Scientist: The target is a PadR family transcriptional regulator from TACK group archaea: MAYERFVRKLTKENLWLYVIRVLKDKPMYGYEVKKAIKERFKFSPSTVTVYAVLYKMSREGLIRKIKSDGDTYYTLTEKGIEEFNKAKLFIDSLRNELFKN
The starting binder is a nanobody: QVQLVESGGGLVQAGDSLRVSCAGSGFITDDALMGWFRQAPGKEREFVASIYRKNIKLYADSVRGRFTISRDNAESMMYLQMNSLKPEDTAVYYCAANLKFTGVWNSESSFKYWGQGTQVTVSS

Folding the sequences together gives this model.
């Protein structure tokens, strides 16, 4: 109940973190992003959700599109890396405060 | 163990073309990110272009449509074809590489290995 809700909030409802993490490895088109998230993190967001998140992230400047040989790839921006690093620092601090003795 | 050596710089007139080359020693694979940066006198080094694999390319806005980056992984070579050169393109041009892709291609921090640079001077 609470734990399952917690996991859903941290994965599907914060999918942008996982998009950035897989794009650190290479440029990807949208279907590759979906596949990479499933393979690496063992949860499977819907195709509609992945593309909605990619659109939102592009509009926010966290990722950009690159056209190459007729294909469209997604890749990171400096802003995307900055936001990801802020999230990392927040998570590190939160973990320490929540679970310290 | 990776060394990068630029060549092909020189003095040209505005409107001319010039090609600079970068030779890599060591293991440069398809997964390597390669790029060009430039530094004009008294300015910070700025991004020009980068390439991942043979065909995925990113350009600075100031050079898009005039410059073309390419690479030959079998020969460990990268090229920058510079057309319609302007006096503001005058700079030392540096090739750069990272042995693996990193997520941001237009940042100096994404590139571990750097050449010594080649001077390009464009007279008006």
């Amino acid at each position: 109940m609470a734990y399952e809700r917690f996991v859903r909030k941290l994965t599907k409802e914060n999918l942008w973190l996982y998009v950035i993490r897989v794009l650190k490895d290479k440029p990807m088109y949208g279907y590759e992003v979906k596949k990479a998230i499933k393979e690496r993190f063992k949860f499977s967001p819907s195709t509609v959700t992945v593309y909605a998140v990619l659109y939102k992230m592009s509009r926010e400047g966290l990722i950009r599109k690159i056209k190459s040989d007729g294909d469209t790839y997604y890749t990171l921006t400096e802003k995307g890396i900055e936001e990801f690093n802020k999230a990392k620092l927040f998570i590190d601090s939160l973990r320490n405060e929540l679970f310290k003795n | 163990q990776v060394q990068l050596v630029e060549s092909g710089g020189g003095l040209v007139q505005a409107g001319d073309s010039l090609r600079v080359s970068c030779a890599g020693s060591g293991f440069i694979t398809d997964d390597a990110l390669m790029g060009w940066f430039r530094q004009a006198p008294g300015k910070e080094r700025e991004f020009v272009a980068s390439i991942y694999r043979k065909n995925i390319k990113l350009y600075a806005d100031s050079v898009r449509g005039r410059f073309t980056i390419s690479r030959d992984n079998a020969e460990s070579m990268m090229y920058l074809q510079m057309n319609s050169l302007k006096p503001e393109d005058t700079a030392v041009y540096y090739c750069a590489a990272n042995l693996k892709f990193t997520g941001v291609w237009n940042s100096e921090s994404s590139f571990k290995y750097w050449g010594q640079g080649t001077q390009v001077t464009v007279s008006s």
Which site are we considering?

Colleague: The target's stretch from Leu23 to Pro27, the strands carrying Arg64, Ile66, Ser68 and Tyr73 to Leu76, and the helix with Glu78 and Ile81. Numbering runs sequentially along each chain, not by an antibody scheme. Every structure and outcome here is a computed prediction for the interface, not a measurement. The starting nanobody has no reliable placement, so its contacts are unknown.

Scientist: Changes are always to the nanobody, and the parent is the best design so far. With Leu58 to Tyr in CDR2 and Gly103 to Ala in CDR3, should we expect to keep, gain or lose binding?

Colleague: Likely to lose binding. This candidate has no reliable placement either, so contacts cannot say why.

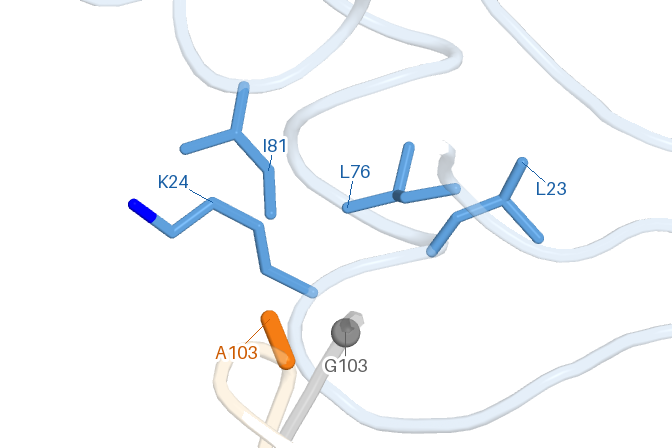
Gly103 to Ala with target Leu23, Lys24, Leu76 and Ile81; close-ups show old side chains gray, new ones orange and target residues blue. The close-ups each come from a single predicted structure, whose polar contacts are dashed; the text goes by what most predictions agree on, which may be fewer bonds.

Scientist: Predict the consequence of Lys54 to Ser with Leu58 to Tyr, both in CDR2.

Colleague: Probably weaker engagement, again without a settled position. Tyr58 is common to both candidates, but neither isolates it.

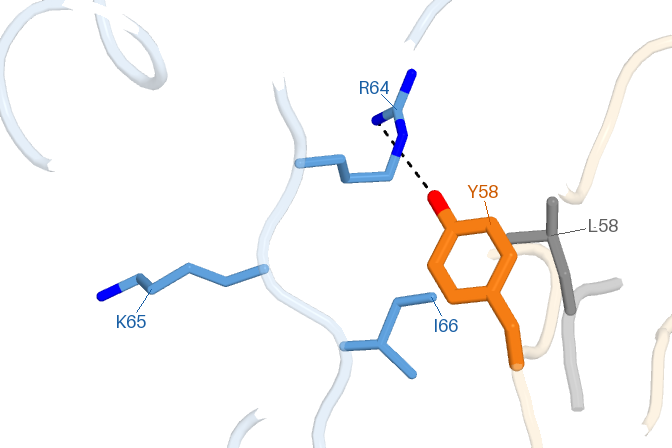
Leu58 to Tyr with target Arg64, Lys65 and Ile66.

Scientist: Tell me if Lys57 to Asn, also in CDR2, compromises predicted binding.

Colleague: Yes, it does. The change removes a positive charge, but without a trustworthy complex the cause is unclear.

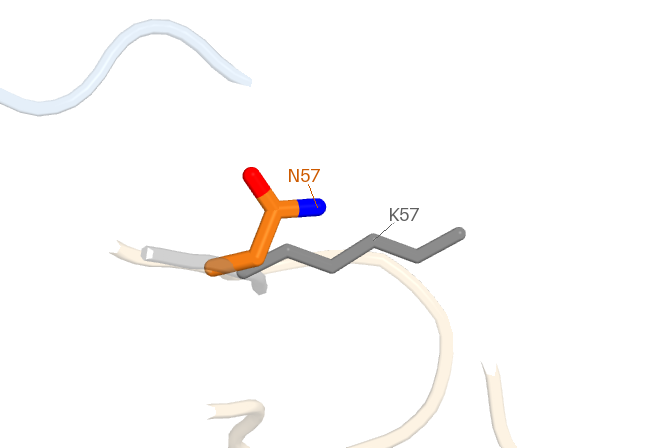
Lys57 to Asn, with no target residue close enough to draw.

Scientist: Is the candidate with Trp105 to Met and Ser109 to Lys, in CDR3, a poorer binder than the parent?

Colleague: No, it is predicted to be far better, and it becomes the parent. The nanobody now docks convincingly. Met105 brushes target Pro27, Ile66 and Thr75, while Lys109 finds no steady partner. Flexible methionine may fit where a rigid indole cannot, though the two changes share the credit.

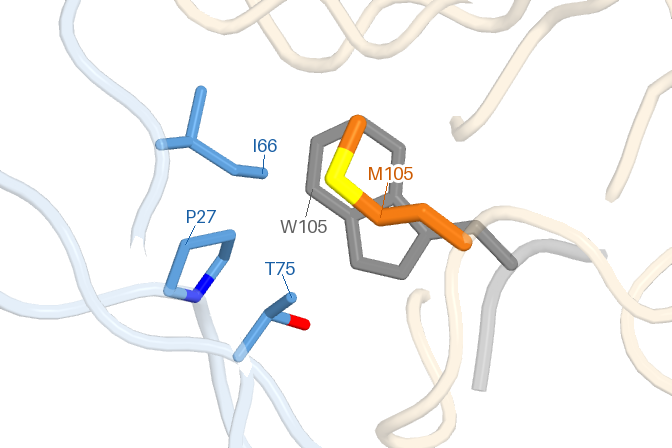
Trp105 to Met with target Pro27, Ile66 and Thr75.

Scientist: In CDR2, Tyr52 rests against target Lys26 and Pro27, and Gly103 makes a backbone hydrogen bond with target Leu76. What happens with Tyr52 to Glu and Gly103 to Pro?

Colleague: Binding probably deteriorates sharply, and the docking becomes unreliable. Glutamate gives up an aromatic face, while proline restricts the backbone and lacks an amide hydrogen. Either could be responsible.

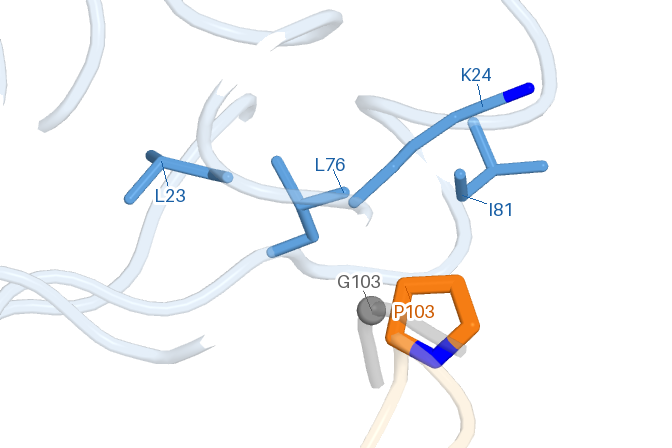
Gly103 to Pro with target Leu23, Lys24, Leu76 and Ile81.

Scientist: In CDR3, Asn106 grazes target Arg64, and Ser107 sits against target Glu78 and hydrogen-bonds to it. What should we expect from Asn106 to Met with Ser107 to Asn?

Colleague: Likely a large loss of binding, with no dependable placement. Small polar side chains may suit these charged partners, but the two changes cannot be separated.

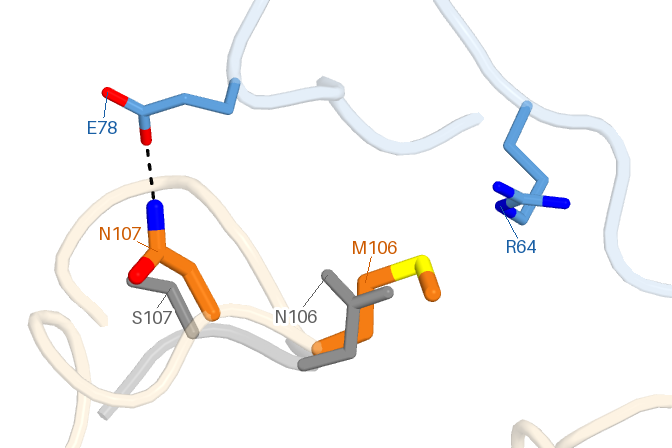
Ser107 to Asn and Asn106 to Met with target Arg64 and Glu78.

Scientist: Leu58 lies against target Arg64 and Ile66. Predict the consequence of Leu58 to Asp.

Colleague: Probably stronger engagement, and this becomes the parent. Asp58 forms a salt bridge with Arg64 and still meets Ile66, so charge pairing is the likely reason. Elsewhere, Lys57 gains a backbone hydrogen bond to target Ser68, Met105 settles onto Ile66 as Ile56 leaves it, and Arg53 no longer sits close to the like-charged target Lys26.

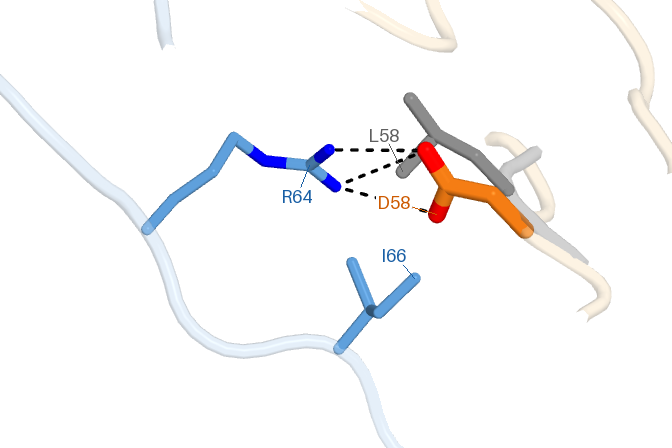
Leu58 to Asp with target Arg64 and Ile66.

Scientist: Lys112 in CDR3 has no lasting contact with the target. Does Lys112 to Ala compromise binding?

Colleague: No, predicted binding is intact, and the parent stays. Alanine makes no steady contact either, which presumably explains the indifference.

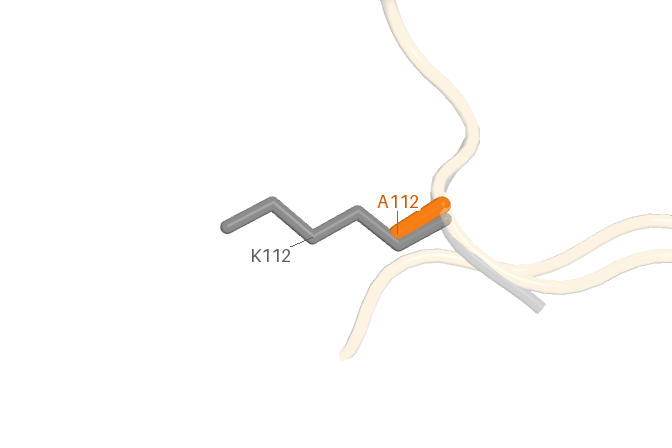
Lys112 to Ala, with no target residue close enough to draw.

Scientist: Ile56 in CDR2 leans on target Pro27 and Tyr73, and Thr102 in CDR3 skims target Lys24 and Ile81. Does Ile56 to Ala with Thr102 to Val make a poorer binder?

Colleague: Yes, a poorer one is predicted. Ala56 keeps the same neighbours, Val102 skims only Lys24, and Val104 gains contact with target Glu78. Alanine may cover less hydrophobic surface, or threonine's hydroxyl may matter; the contacts don't settle it.

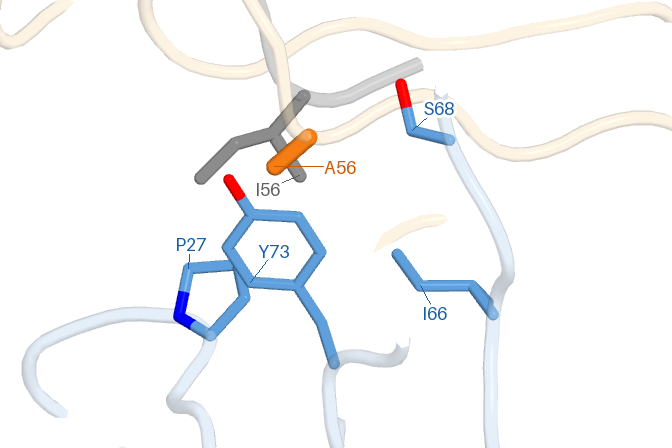
Ile56 to Ala with target Pro27, Ile66, Ser68 and Tyr73.

Scientist: Met105 now rests on target Ile66, and Asn106 on target Arg64. What happens with Met105 to Trp and Asn106 to Asp?

Colleague: Binding probably deteriorates greatly, and the placement turns uncertain. Every design with Trp105 so far lacks reliable docking, which suggests it is too bulky here. Asp106 may also contribute, however attractive an acid beside arginine looks.

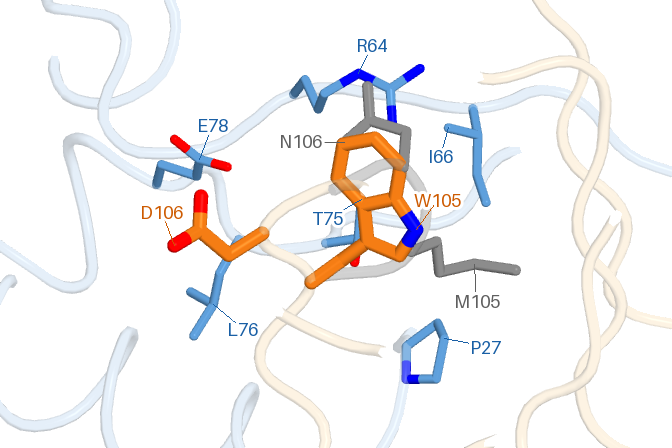
Met105 to Trp and Asn106 to Asp, laid onto the parent's pose, with target Pro27, Arg64, Ile66, Thr75, Leu76 and Glu78.

Scientist: Leu99 in CDR3 has no steady partner on the target. Is Leu99 to Glu expected to keep, gain or lose binding?

Colleague: Likely to keep it, so the parent stands. Glu99 doesn't engage the target either, and its charge seems to make little difference.

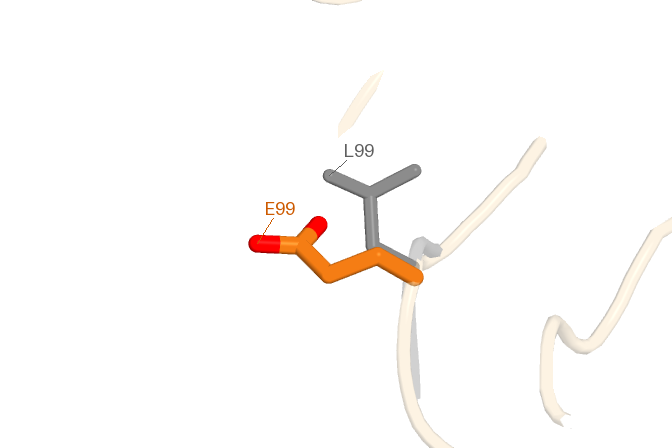
Leu99 to Glu, with no target residue close enough to draw.

Scientist: Back to Thr102, lightly touching target Lys24 and Ile81. Predict the consequence of Thr102 to Glu.

Colleague: Probably weaker engagement. Glu102 only grazes Lys24, forming no salt bridge, and the backbone hydrogen bond of Gly103 switches from target Leu76 to Lys24. Both replacements for threonine lose the touch on Ile81, so it may help seat this loop.

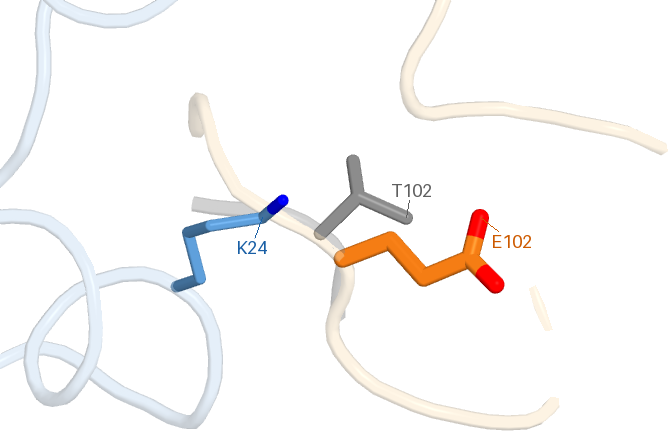
Thr102 to Glu with target Lys24.

Scientist: Phe101 in CDR3 lies across target Asp25, Lys26 and Pro27. Tell me if Phe101 to Tyr, together with Lys112 to Ala away from the interface, compromises binding.

Colleague: No, predicted binding is about the same, and the parent is retained. Tyr101 keeps those contacts, reaches target Lys24 and hydrogen-bonds to target Thr75, while Ala112 stays out of contact. Extra contacts evidently need not bring a gain.

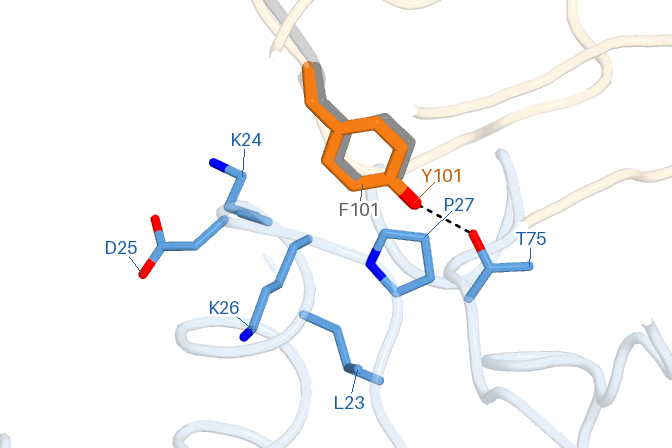
Phe101 to Tyr with target Leu23 through Pro27 and Thr75.

Scientist: Pair Phe101 to Tyr with Leu99 to Glu instead, at the other non-contacting position we discussed. Is that a poorer binder?

Colleague: No, it is predicted to be equivalent, and again the parent stays. Tyr101 covers target Lys24 to Pro27, this time without the Thr75 hydrogen bond, and Glu99 remains unengaged. The ring probably matters more than the hydroxyl.

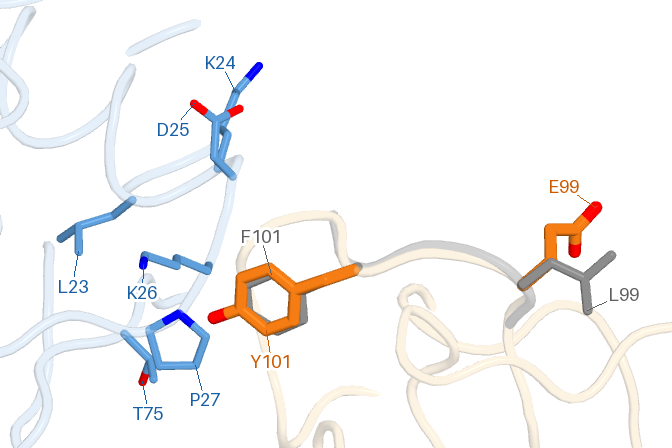
Phe101 to Tyr and Leu99 to Glu with target Leu23 through Pro27 and Thr75.

Scientist: Asp58 pairs with target Arg64 and touches Ile66, while Val104 in CDR3 sits on target Leu76 and Thr77. What happens with Asp58 to Tyr and Val104 to Ala?

Colleague: Binding probably deteriorates markedly. Tyr58 lies against target Arg64, Ile66 and Thr75, and Ala104 adds target Ile81 to its neighbours. Asp61 takes over the salt bridge to Arg64, Asn55 replaces Lys57 in bonding to target Ser68, Gly103 switches from Leu76 to Lys24, and Met105 loses its hold on Ile66. The interface seems to slip into a poorer fit, which either change could cause.

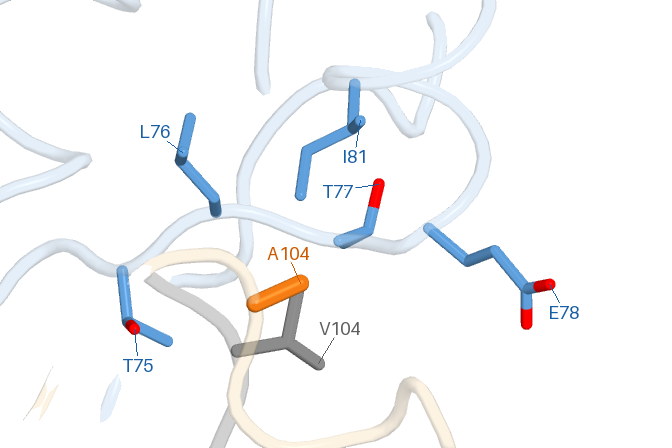
Val104 to Ala with target Thr75, Leu76, Thr77, Glu78 and Ile81.

Scientist: Asp31 in CDR1 makes no steady contact, and Phe101 still covers target Asp25 to Pro27. What should we expect from Asp31 to Pro with Phe101 to Tyr?

Colleague: Likely to gain binding, and this becomes the parent. Tyr101 again reaches target Lys24, Lys109 now rests against target Glu78, and Pro31 has no steady partner. Since Tyr101 makes little difference in the other pairings, Pro31 may help indirectly, perhaps by stiffening CDR1, but it is never tested alone.

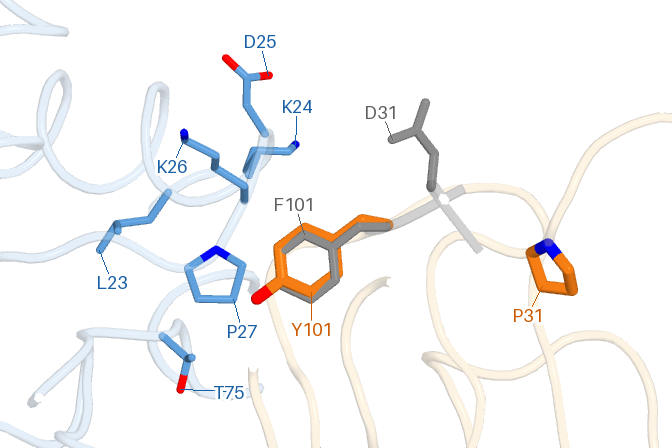
Phe101 to Tyr and Asp31 to Pro with target Leu23 through Pro27 and Thr75.

Scientist: Which design is best overall?

Colleague: That last candidate, predicted to bind far better than the start, with a confident interface. It carries Asp31 to Pro, Leu58 to Asp, Phe101 to Tyr, Trp105 to Met and Ser109 to Lys: QVQLVESGGGLVQAGDSLRVSCAGSGFITDPALMGWFRQAPGKEREFVASIYRKNIKDYADSVRGRFTISRDNAESMMYLQMNSLKPEDTAVYYCAANLKYTGVMNSEKSFKYWGQGTQVTVSS

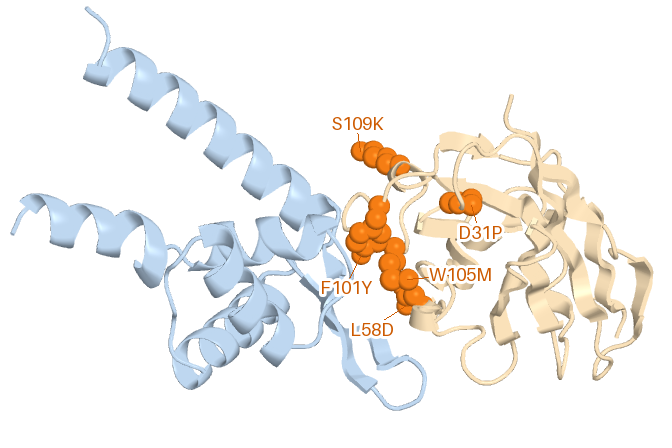
The final complex, with the target pale blue, the binder pale orange and side chains that differ from the start as orange spheres.

Scientist: So what does this target want from a binder?

Colleague: The predictions favor an interface carried by CDR2 and CDR3. Target Lys26 and Pro27 take aromatic rings from Tyr52 and from Phe or Tyr at 101, with hydrophobic Ile56 against Pro27 and Tyr73. Target Ile66 and Thr75 suit flexible Met105, and Leu76 and Thr77 take Val104. Target Arg64 favors an acid at 58, with neutral Asn106 alongside, while Glu78 meets small, polar Ser107 and Lys109. Backbone hydrogen bonds join Gly103 to target Leu76, and Asn55 and Lys57 to target Ser68.

They favor keeping Thr102 and Pro31, while positions 99 and 112 tolerate the changes tried. They disfavor Glu102 and, in the starting design, Asn57. With less certainty, because these come paired with other changes, they also advise against Trp105, Tyr58, replacing Gly103, and trimming Ile56 or Val104.